Q: What is the target?

A: It is a DUF1617 family protein from Bacillaceae, or possibly one domain of it. The binder is a nanobody.

Q: What are the starting sequences, and where is the site?

A: The target is: MFKIKNVYLKEAAELLFNLTLKGKQSRHRTKLVNIMSDRLKEVEEQRVKLAKEYSYVDEKGNPKEENGRFQIEDHVGFQNEVEELFNEHLVVEGEDNRIMLQTVADALLKTDEEFSGQEAQVYDYLCQQFEDAK

The starting nanobody is: QVQLQESGGGLVQPGGSLRLSCAASGRSLLFERVSWFRQAPGKEREFVATAIFVIGRTFYADSVQGRFTVSRDNAKNTVYLQMNSLKPEDTAVYYCAIGDFLSSPTEPDYWGQGTQVTVSS

In silico complex, binder last:
Amino acid sequence: MFKIKNVYLKEAAELLFNLTLKGKQSRHRTKLVNIMSDRLKEVEEQRVKLAKEYSYVDEKGNPKEENGRFQIEDHVGFQNEVEELFNEHLVVEGEDNRIMLQTVADALLKTDEEFSGQEAQVYDYLCQQFEDAK
Amino acid sequence: QVQLQESGGGLVQPGGSLRLSCAASGRSLLFERVSWFRQAPGKEREFVATAIFVIGRTFYADSVQGRFTVSRDNAKNTVYLQMNSLKPEDTAVYYCAIGDFLSSPTEPDYWGQGTQVTVSS
Repeated sequence: MFKIKNVYLKEAAELLFNLTLKGKQSRHRTKLVNIMSDRLKEVEEQRVKLAKEYSYVDEKGNPKEENGRFQIEDHVGFQNEVEELFNEHLVVEGEDNRIMLQTVADALLKTDEEFSGQEAQVYDYLCQQFEDAK
Repeated sequence: QVQLQESGGGLVQPGGSLRLSCAASGRSLLFERVSWFRQAPGKEREFVATAIFVIGRTFYADSVQGRFTVSRDNAKNTVYLQMNSLKPEDTAVYYCAIGDFLSSPTEPDYWGQGTQVTVSS
């Protein structure tokens, strides 16, 4: 089974999204990016729920929000909960995904694209997660 | 290196419409927290709208809710701010900005140069 920590989803999906691929490789990469993006939506929804729980409240008792951001009252508590959420994993498994994962892993290992800095760390992480899934 | 370029500002009459563009290089706007801010002369910069397109999240300031819409061009790494029913109070320099939506809440990391919008009779 393929596993990836929630905290890496954004950068991993972006790296895969930007690979120059065609045909089957492009379709399978897009499927995996969509799975990761659906999980990103879930993770953000949970993070917003946590932000509401840890925010100051307004005059009506609603979580206080300013500039599209909740006004966090208990920063330490919020940070601890977000860290726990970010350390959880997306798991991609089952026969329906087996060929997709193999296709994407092969494409990633064979890419001519060069990665440096943070992108290189994300690339290494992804390659290791694909290897561990064998 | 990340670069943001706003365009589409100009002079428009009250009740009119204008579409601003924010084109990016060095970073995919699909995966960023993309925000619009504005600053009128003599005032502090104020929030207008934000979007995280990869997860379909948007948020608008009360003063623009229902009049302004954020969208993205799937092919061009470009974000738009559609501004309808414009009022003289909307006169400002408009900035696009990006930041990582999964990090701790902070100010945007990168800002564009701004584009002037003037709403005048």

Numbering is sequential along each chain, with no antibody scheme. The target's site includes a helical surface, with Lys10, Ala13, Glu14, Phe17, Leu40, Glu44, Arg47 and Phe86, and a loop carrying Asn67, Gly68 and Arg69. Each mutant is made from the best nanobody so far, called the template, and compared with it. Every structure, and every gain, loss or tie, is a computational estimate rather than a measurement.

Q: Does Arg27 to His in CDR1 reduce the binder's affinity for the target?

A: Yes, predicted affinity decreases. Arg27 only grazes the target's Glu14, and the mutant cannot be placed reliably on the target. Losing a positive charge near that glutamate may matter, but so faint a contact explains little. The starting design remains the template.

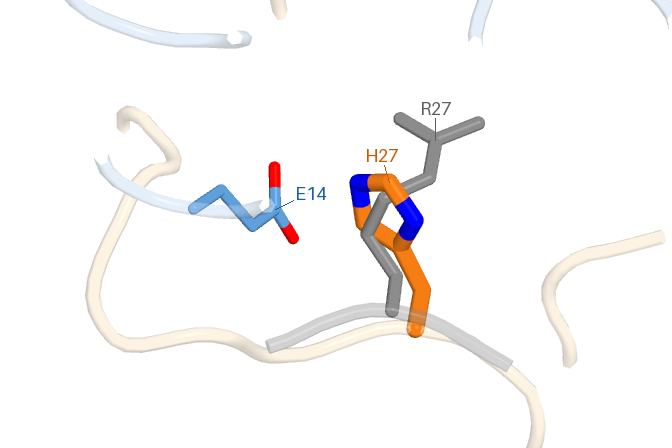
Arg27 to His is shown beside the target's Glu14, with the old side chain in gray, the new one in orange and target residues in blue. Dashes in these pictures mark polar contacts in a single prediction; some don't hold up in repeat predictions, and the text doesn't count them.

Q: Does Leu30 to Gln with Glu32 to Leu, both in CDR1, reduce binding?

A: Yes, the pair is predicted to reduce it. Leu30 rests against the target's Phe17, while Glu32 forms a salt bridge with the target's Lys10, despite lying near the like-charged Glu14. The mutant's position is uncertain. Making a hydrophobic contact polar and removing a salt bridge could each hurt, and their effects cannot be separated. Neither is kept.

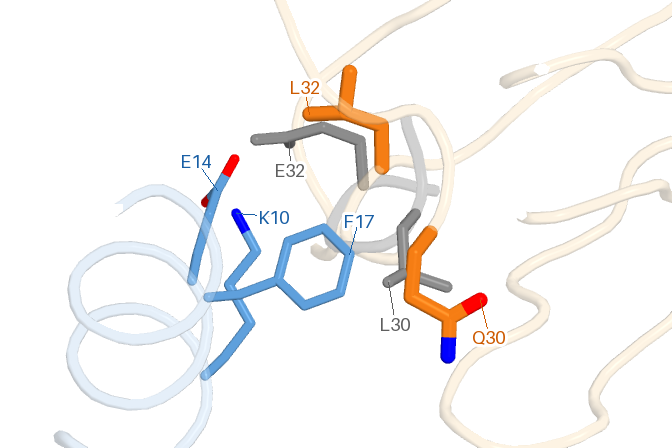
Leu30 to Gln and Glu32 to Leu are shown with the target's Lys10, Glu14 and Phe17.

Q: True or false: Val54 to Ile in CDR2 with Thr106 to Phe in CDR3 strengthens binding.

A: False; predicted binding is essentially unchanged. Ile54 sits against the target's Ser37, which valine only brushes. Phe106 makes a backbone hydrogen bond to the target's Arg69, where threonine has only a glancing contact. These added contacts bring no net benefit, so the template stays.

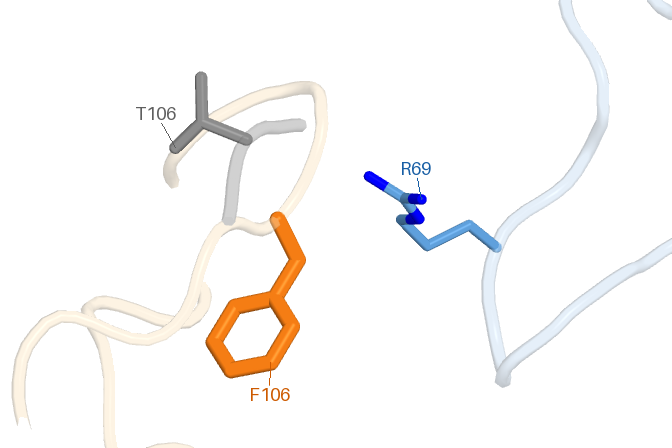
Thr106 to Phe is shown next to the target's Arg69.

Q: Is the mutant with Arg27 to Phe and Phe31 to Met, both in CDR1, a weaker or stronger partner?

A: Much weaker, the predictions suggest. Phe31 lies across the target's Ala13, Glu14 and Phe17, and the mutant has no dependable placement. Flexible methionine may cover that patch less well than a flat ring, but Arg27 is lost too, so the cause is unresolved. Both mutations are dropped.

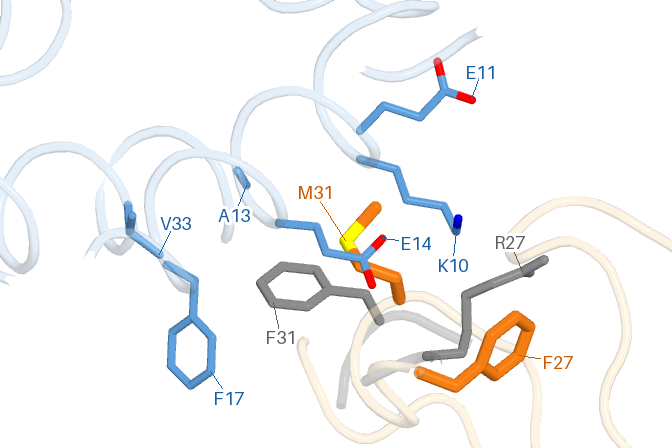
Arg27 to Phe and Phe31 to Met are shown near the target's Ala13, Glu14 and Phe17, with the mutant laid onto the template's pose.

Q: How does the CDR3 mutant Ser104 to Ala bind compared with the template?

A: It is predicted to bind about as well. Neither residue has a lasting contact with the target, so the hydroxyl seems dispensable. The binder's Asp100 is no longer close to the like-charged Glu11 of the target, with no evident benefit. The template is unchanged.

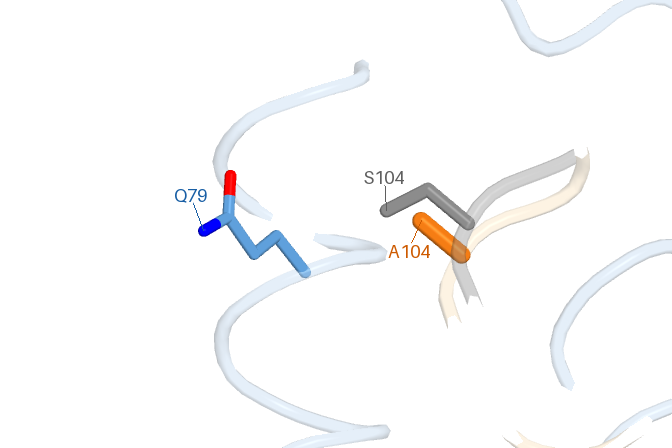
Ser104 to Ala is shown with the target's Gln79.

Q: Does Ile55 to Asp in CDR2 reduce affinity?

A: Yes, predicted affinity falls sharply. Ile55 nestles against the target's Leu40, Lys41 and Glu44, whereas the mutant finds no convincing fit. Lysine and glutamate have nonpolar stems that can join leucine in cradling a hydrophobic side chain. Aspartate probably forfeits that packing while bringing negative charge near Glu44. Ile55 stays.

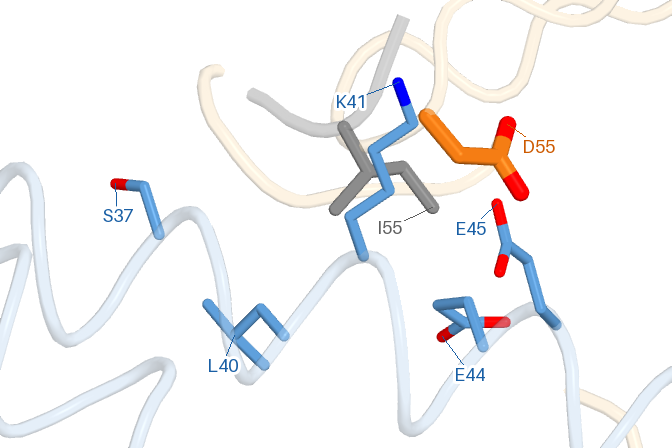
Ile55 to Asp is shown among the target's Leu40, Lys41 and Glu44.

Q: Does Phe31 to Tyr with Ile55 to Phe reduce binding?

A: Yes, it greatly reduces modelled binding, and the mutant's arrangement on the target is unclear. Tyrosine adds a hydroxyl to the ring facing the target's Ala13 and Phe17, and phenylalanine adds bulk beside the target's Leu40. Either could crowd a close fit, but neither is tried alone. The pair is discarded.

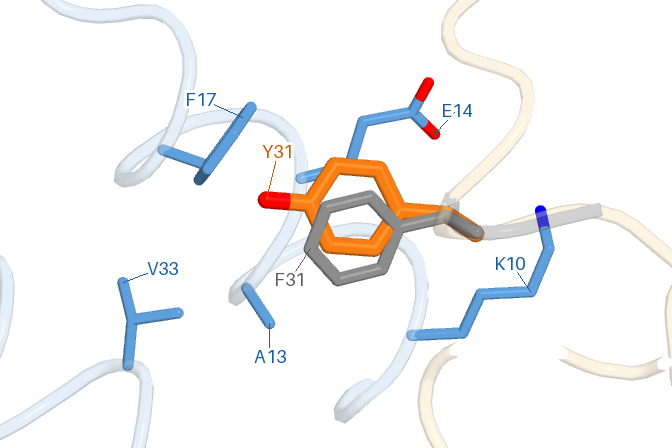
Phe31 to Tyr is shown by the target's Ala13, Glu14 and Phe17, with the mutant laid onto the template's pose.

Q: True or false: Arg27 to Tyr with Ile55 to Val strengthens binding.

A: False; predicted binding gets far weaker. Again no trustworthy complex emerges. Valine is a carbon smaller than isoleucine and may underfill the space by the target's Leu40. However, replacing Arg27 alone already hurts, so valine cannot be singled out. The starting design is still the template.

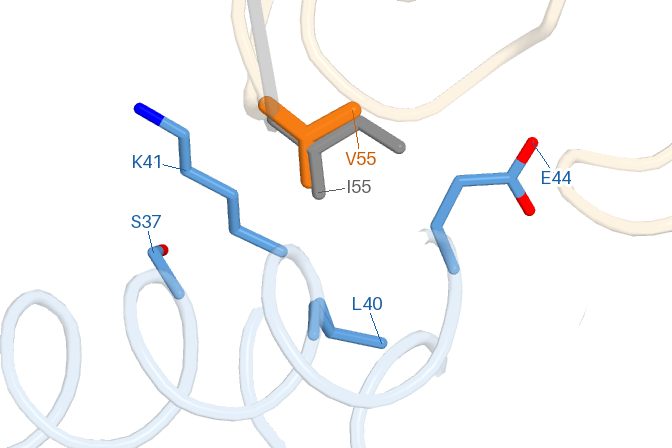
Ile55 to Val is shown with the target's Ser37, Leu40, Lys41 and Glu44.

Q: Is the mutant with Ser103 to Gly and Thr106 to Gly, both in CDR3, a weaker or stronger partner?

A: Stronger, according to the predictions. Position 103 has no stable target contact either way, and position 106 still just skims the target's Arg69. The binder's Asp100 parts from the target's Glu11, but that also happens without gain in Ser104 to Ala. The contacts do not explain the result; perhaps glycine lets the loop adopt a more suitable backbone shape. This double mutant becomes the template.

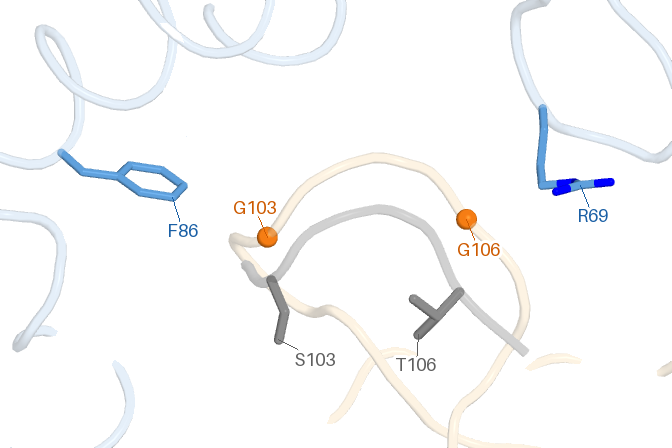
Ser103 to Gly and Thr106 to Gly are shown with the target's Arg69 and Phe86.

Q: How does the CDR3 mutant Glu107 to Lys bind compared with the template?

A: It is expected to bind more weakly. Glu107 forms a salt bridge with the target's Arg69, while lysine makes no sustained contact. The binder's framework residue Phe47 also loses touch with the target's Gly68. The likeliest cause is the charge reversal, which turns attraction to Arg69 into repulsion. It is not carried forward.

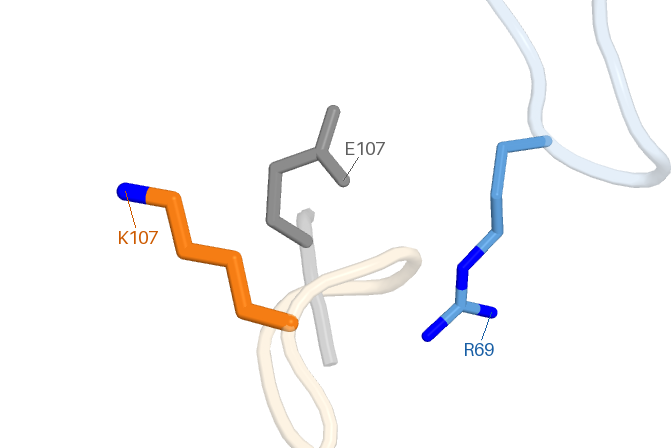
Glu107 to Lys is shown beside the target's Arg69.

Q: Does Ser104 to Ile reduce affinity?

A: No, predicted affinity holds steady. Isoleucine reaches the target's Gln79, which serine does not engage, while the binder's Phe47 loses its contact with the target's Gly68. Together with the alanine result, this suggests a tolerant position. The template keeps serine.

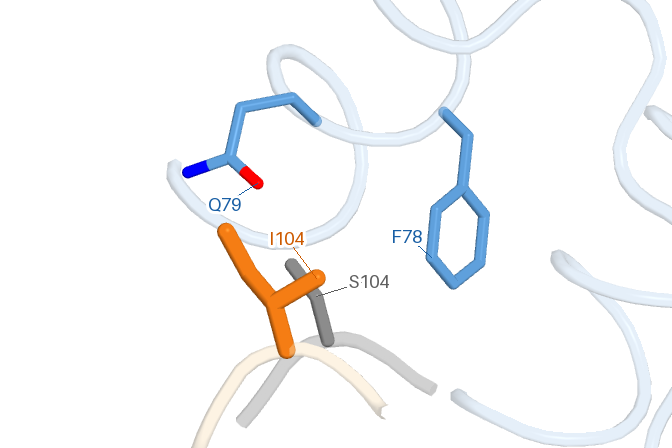
Ser104 to Ile is shown near the target's Phe78 and Gln79.

Q: Does Leu102 to Phe in CDR3 reduce binding?

A: No, it greatly increases predicted binding. Leucine contacts the target's Leu40 and Phe86. Phenylalanine keeps those partners, extends to the target's Val43 and Arg47, and makes a backbone hydrogen bond to Arg47. The larger ring probably fills this mostly hydrophobic hollow more completely. Phe102 joins the two glycines in the template.

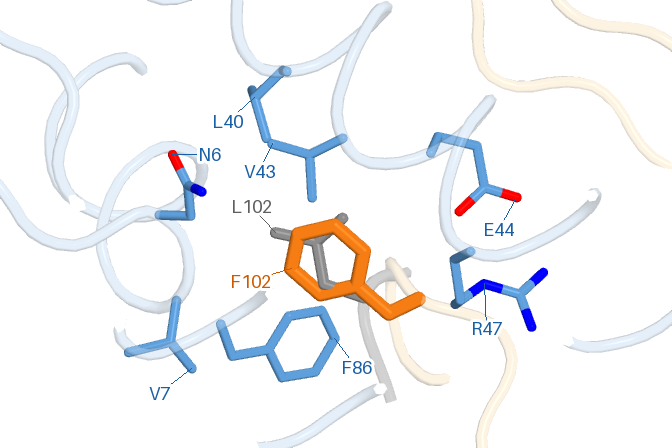
Leu102 to Phe is shown among the target's Leu40, Val43, Arg47 and Phe86.

Q: True or false: Phe101 to Gln in CDR3 strengthens binding.

A: False; computed binding gets much weaker. Phe101 presses against the target's Lys10 and Leu40, whereas glutamine leaves Leu40 and scarcely reaches Lys10. The binder's Ser28 gains packing and a backbone hydrogen bond with the target's Glu14, but these do not compensate. The ring's broad nonpolar face appears important, and Phe101 is retained.

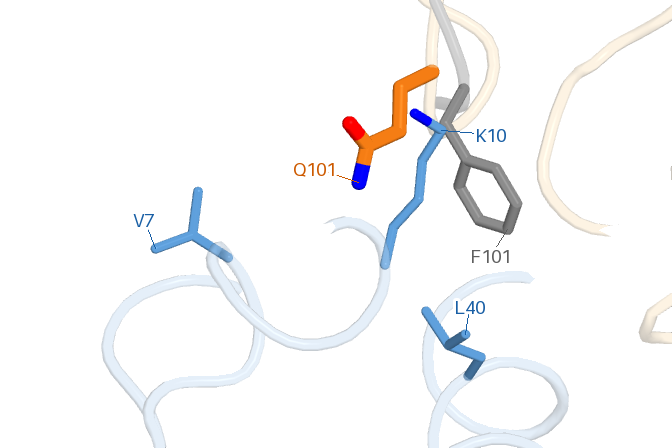
Phe101 to Gln is shown with the target's Val7, Lys10 and Leu40.

Q: Is the CDR2 mutant Arg57 to Leu a weaker or stronger partner?

A: Stronger, the modelling indicates. Arg57 lies against the target's Glu44 and forms a salt bridge with it, while leucine hardly meets it. Elsewhere, the binder's Phe47 gains a backbone hydrogen bond to the target's Asn67, Ser104 hydrogen-bonds to the backbone of the target's Gly68, and Glu107 settles against the target's Arg69. Giving up the salt bridge may let the nanobody seat better on that loop. Leu57 enters the template.

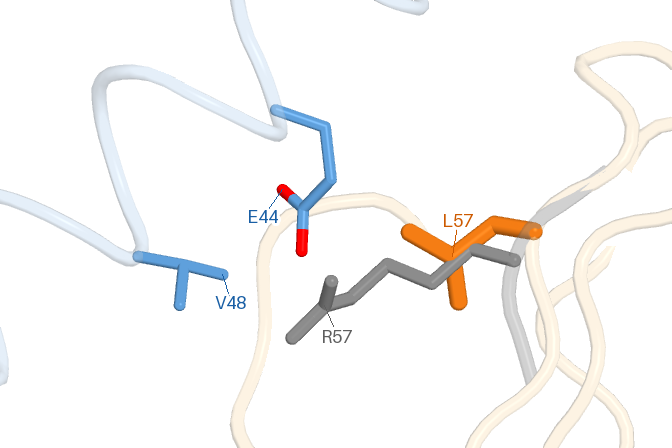
Arg57 to Leu is shown near the target's Glu44 and Val48.

Q: How does the mutant with Phe102 to Glu and Pro105 to Asp, both in CDR3, bind compared with the template?

A: More weakly, by prediction. Glu102 makes a salt bridge with the target's Arg47 but gives up the ring's contacts with Leu40, Val43, Glu44 and Phe86. Asp105 loses proline's contact with the target's Gly68. The nanobody shifts: its Phe101 leaves the target's Lys10 and Leu40 for Arg69, its Ile52 meets the target's Glu44, and its Ser104 loses the bond to Gly68. The new contacts seem a poor trade for hydrophobic packing, though either mutation could be responsible. Neither is adopted.

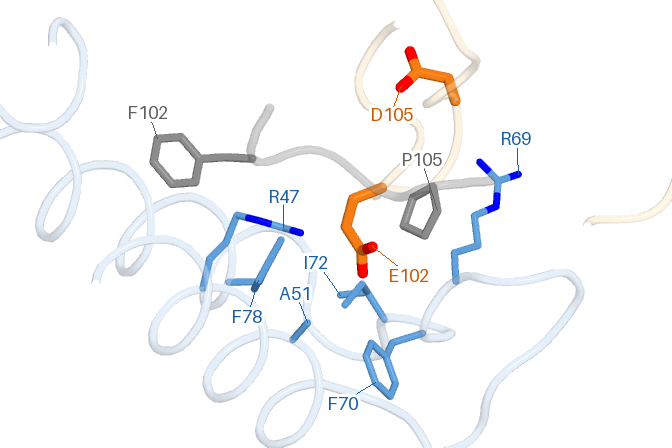
Phe102 to Glu and Pro105 to Asp are shown with the target's Arg47, Arg69 and Phe70, with the old binder laid onto the new pose.

Q: Does Glu107 to Asp reduce affinity?

A: No, predicted affinity increases. Both residues lie against the target's Arg69 and form a salt bridge with it, so the contacts do not account for the gain. The shorter aspartate may hold the charge in place with less flexibility to lose. Asp107 is kept.

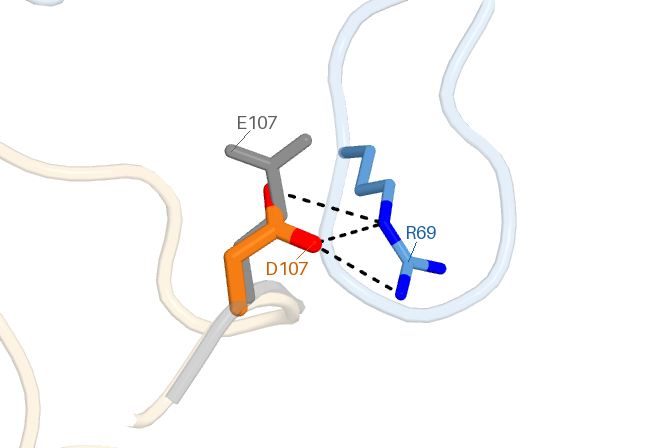
Glu107 to Asp is shown beside the target's Arg69.

Q: Which design is best overall?

A: This last mutant, which combines Arg57 to Leu, Leu102 to Phe, Ser103 to Gly, Thr106 to Gly and Glu107 to Asp. It is predicted to bind far better than the starting design, with a confidently modelled interface.

Its sequence is: QVQLQESGGGLVQPGGSLRLSCAASGRSLLFERVSWFRQAPGKEREFVATAIFVIGLTFYADSVQGRFTVSRDNAKNTVYLQMNSLKPEDTAVYYCAIGDFFGSPGDPDYWGQGTQVTVSS

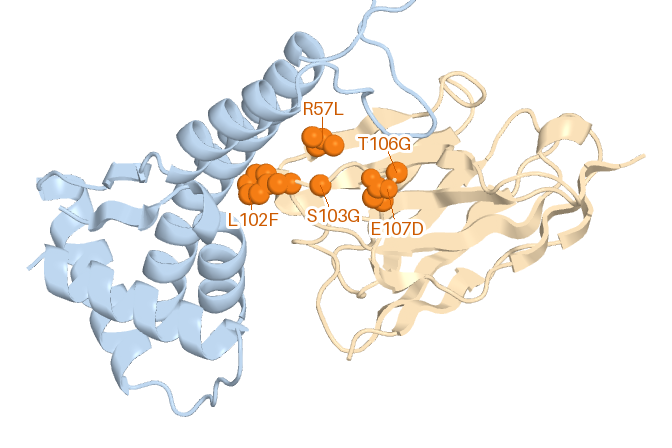
The final complex is shown with the target in pale blue, the binder in pale orange and side chains that differ from the start as orange spheres.

Q: What does this target want from a binder?

A: The predictions favor hydrophobic side chains around the target's Leu40: phenylalanine at binder positions 101 and 102, and isoleucine at 55. They also favor keeping Arg27 and, on evidence from paired mutations only, Leu30 and Phe31 against the target's Phe17 and Glu32 opposite its Lys10.

At the target's loop, they favor a negative charge at binder position 107 facing Arg69, preferably aspartate. Glycines at 103 and 106 help as a pair, and in the final model their backbones hydrogen-bond to the target's Arg47 and to its Gly68 and Arg69, respectively. Leucine is preferred to arginine at 57, while 104 tolerates serine, alanine or isoleucine.

The predictions argue against polar or charged replacements in the hydrophobic cluster, a positive charge at 107, and pursuing a salt bridge at the expense of packing.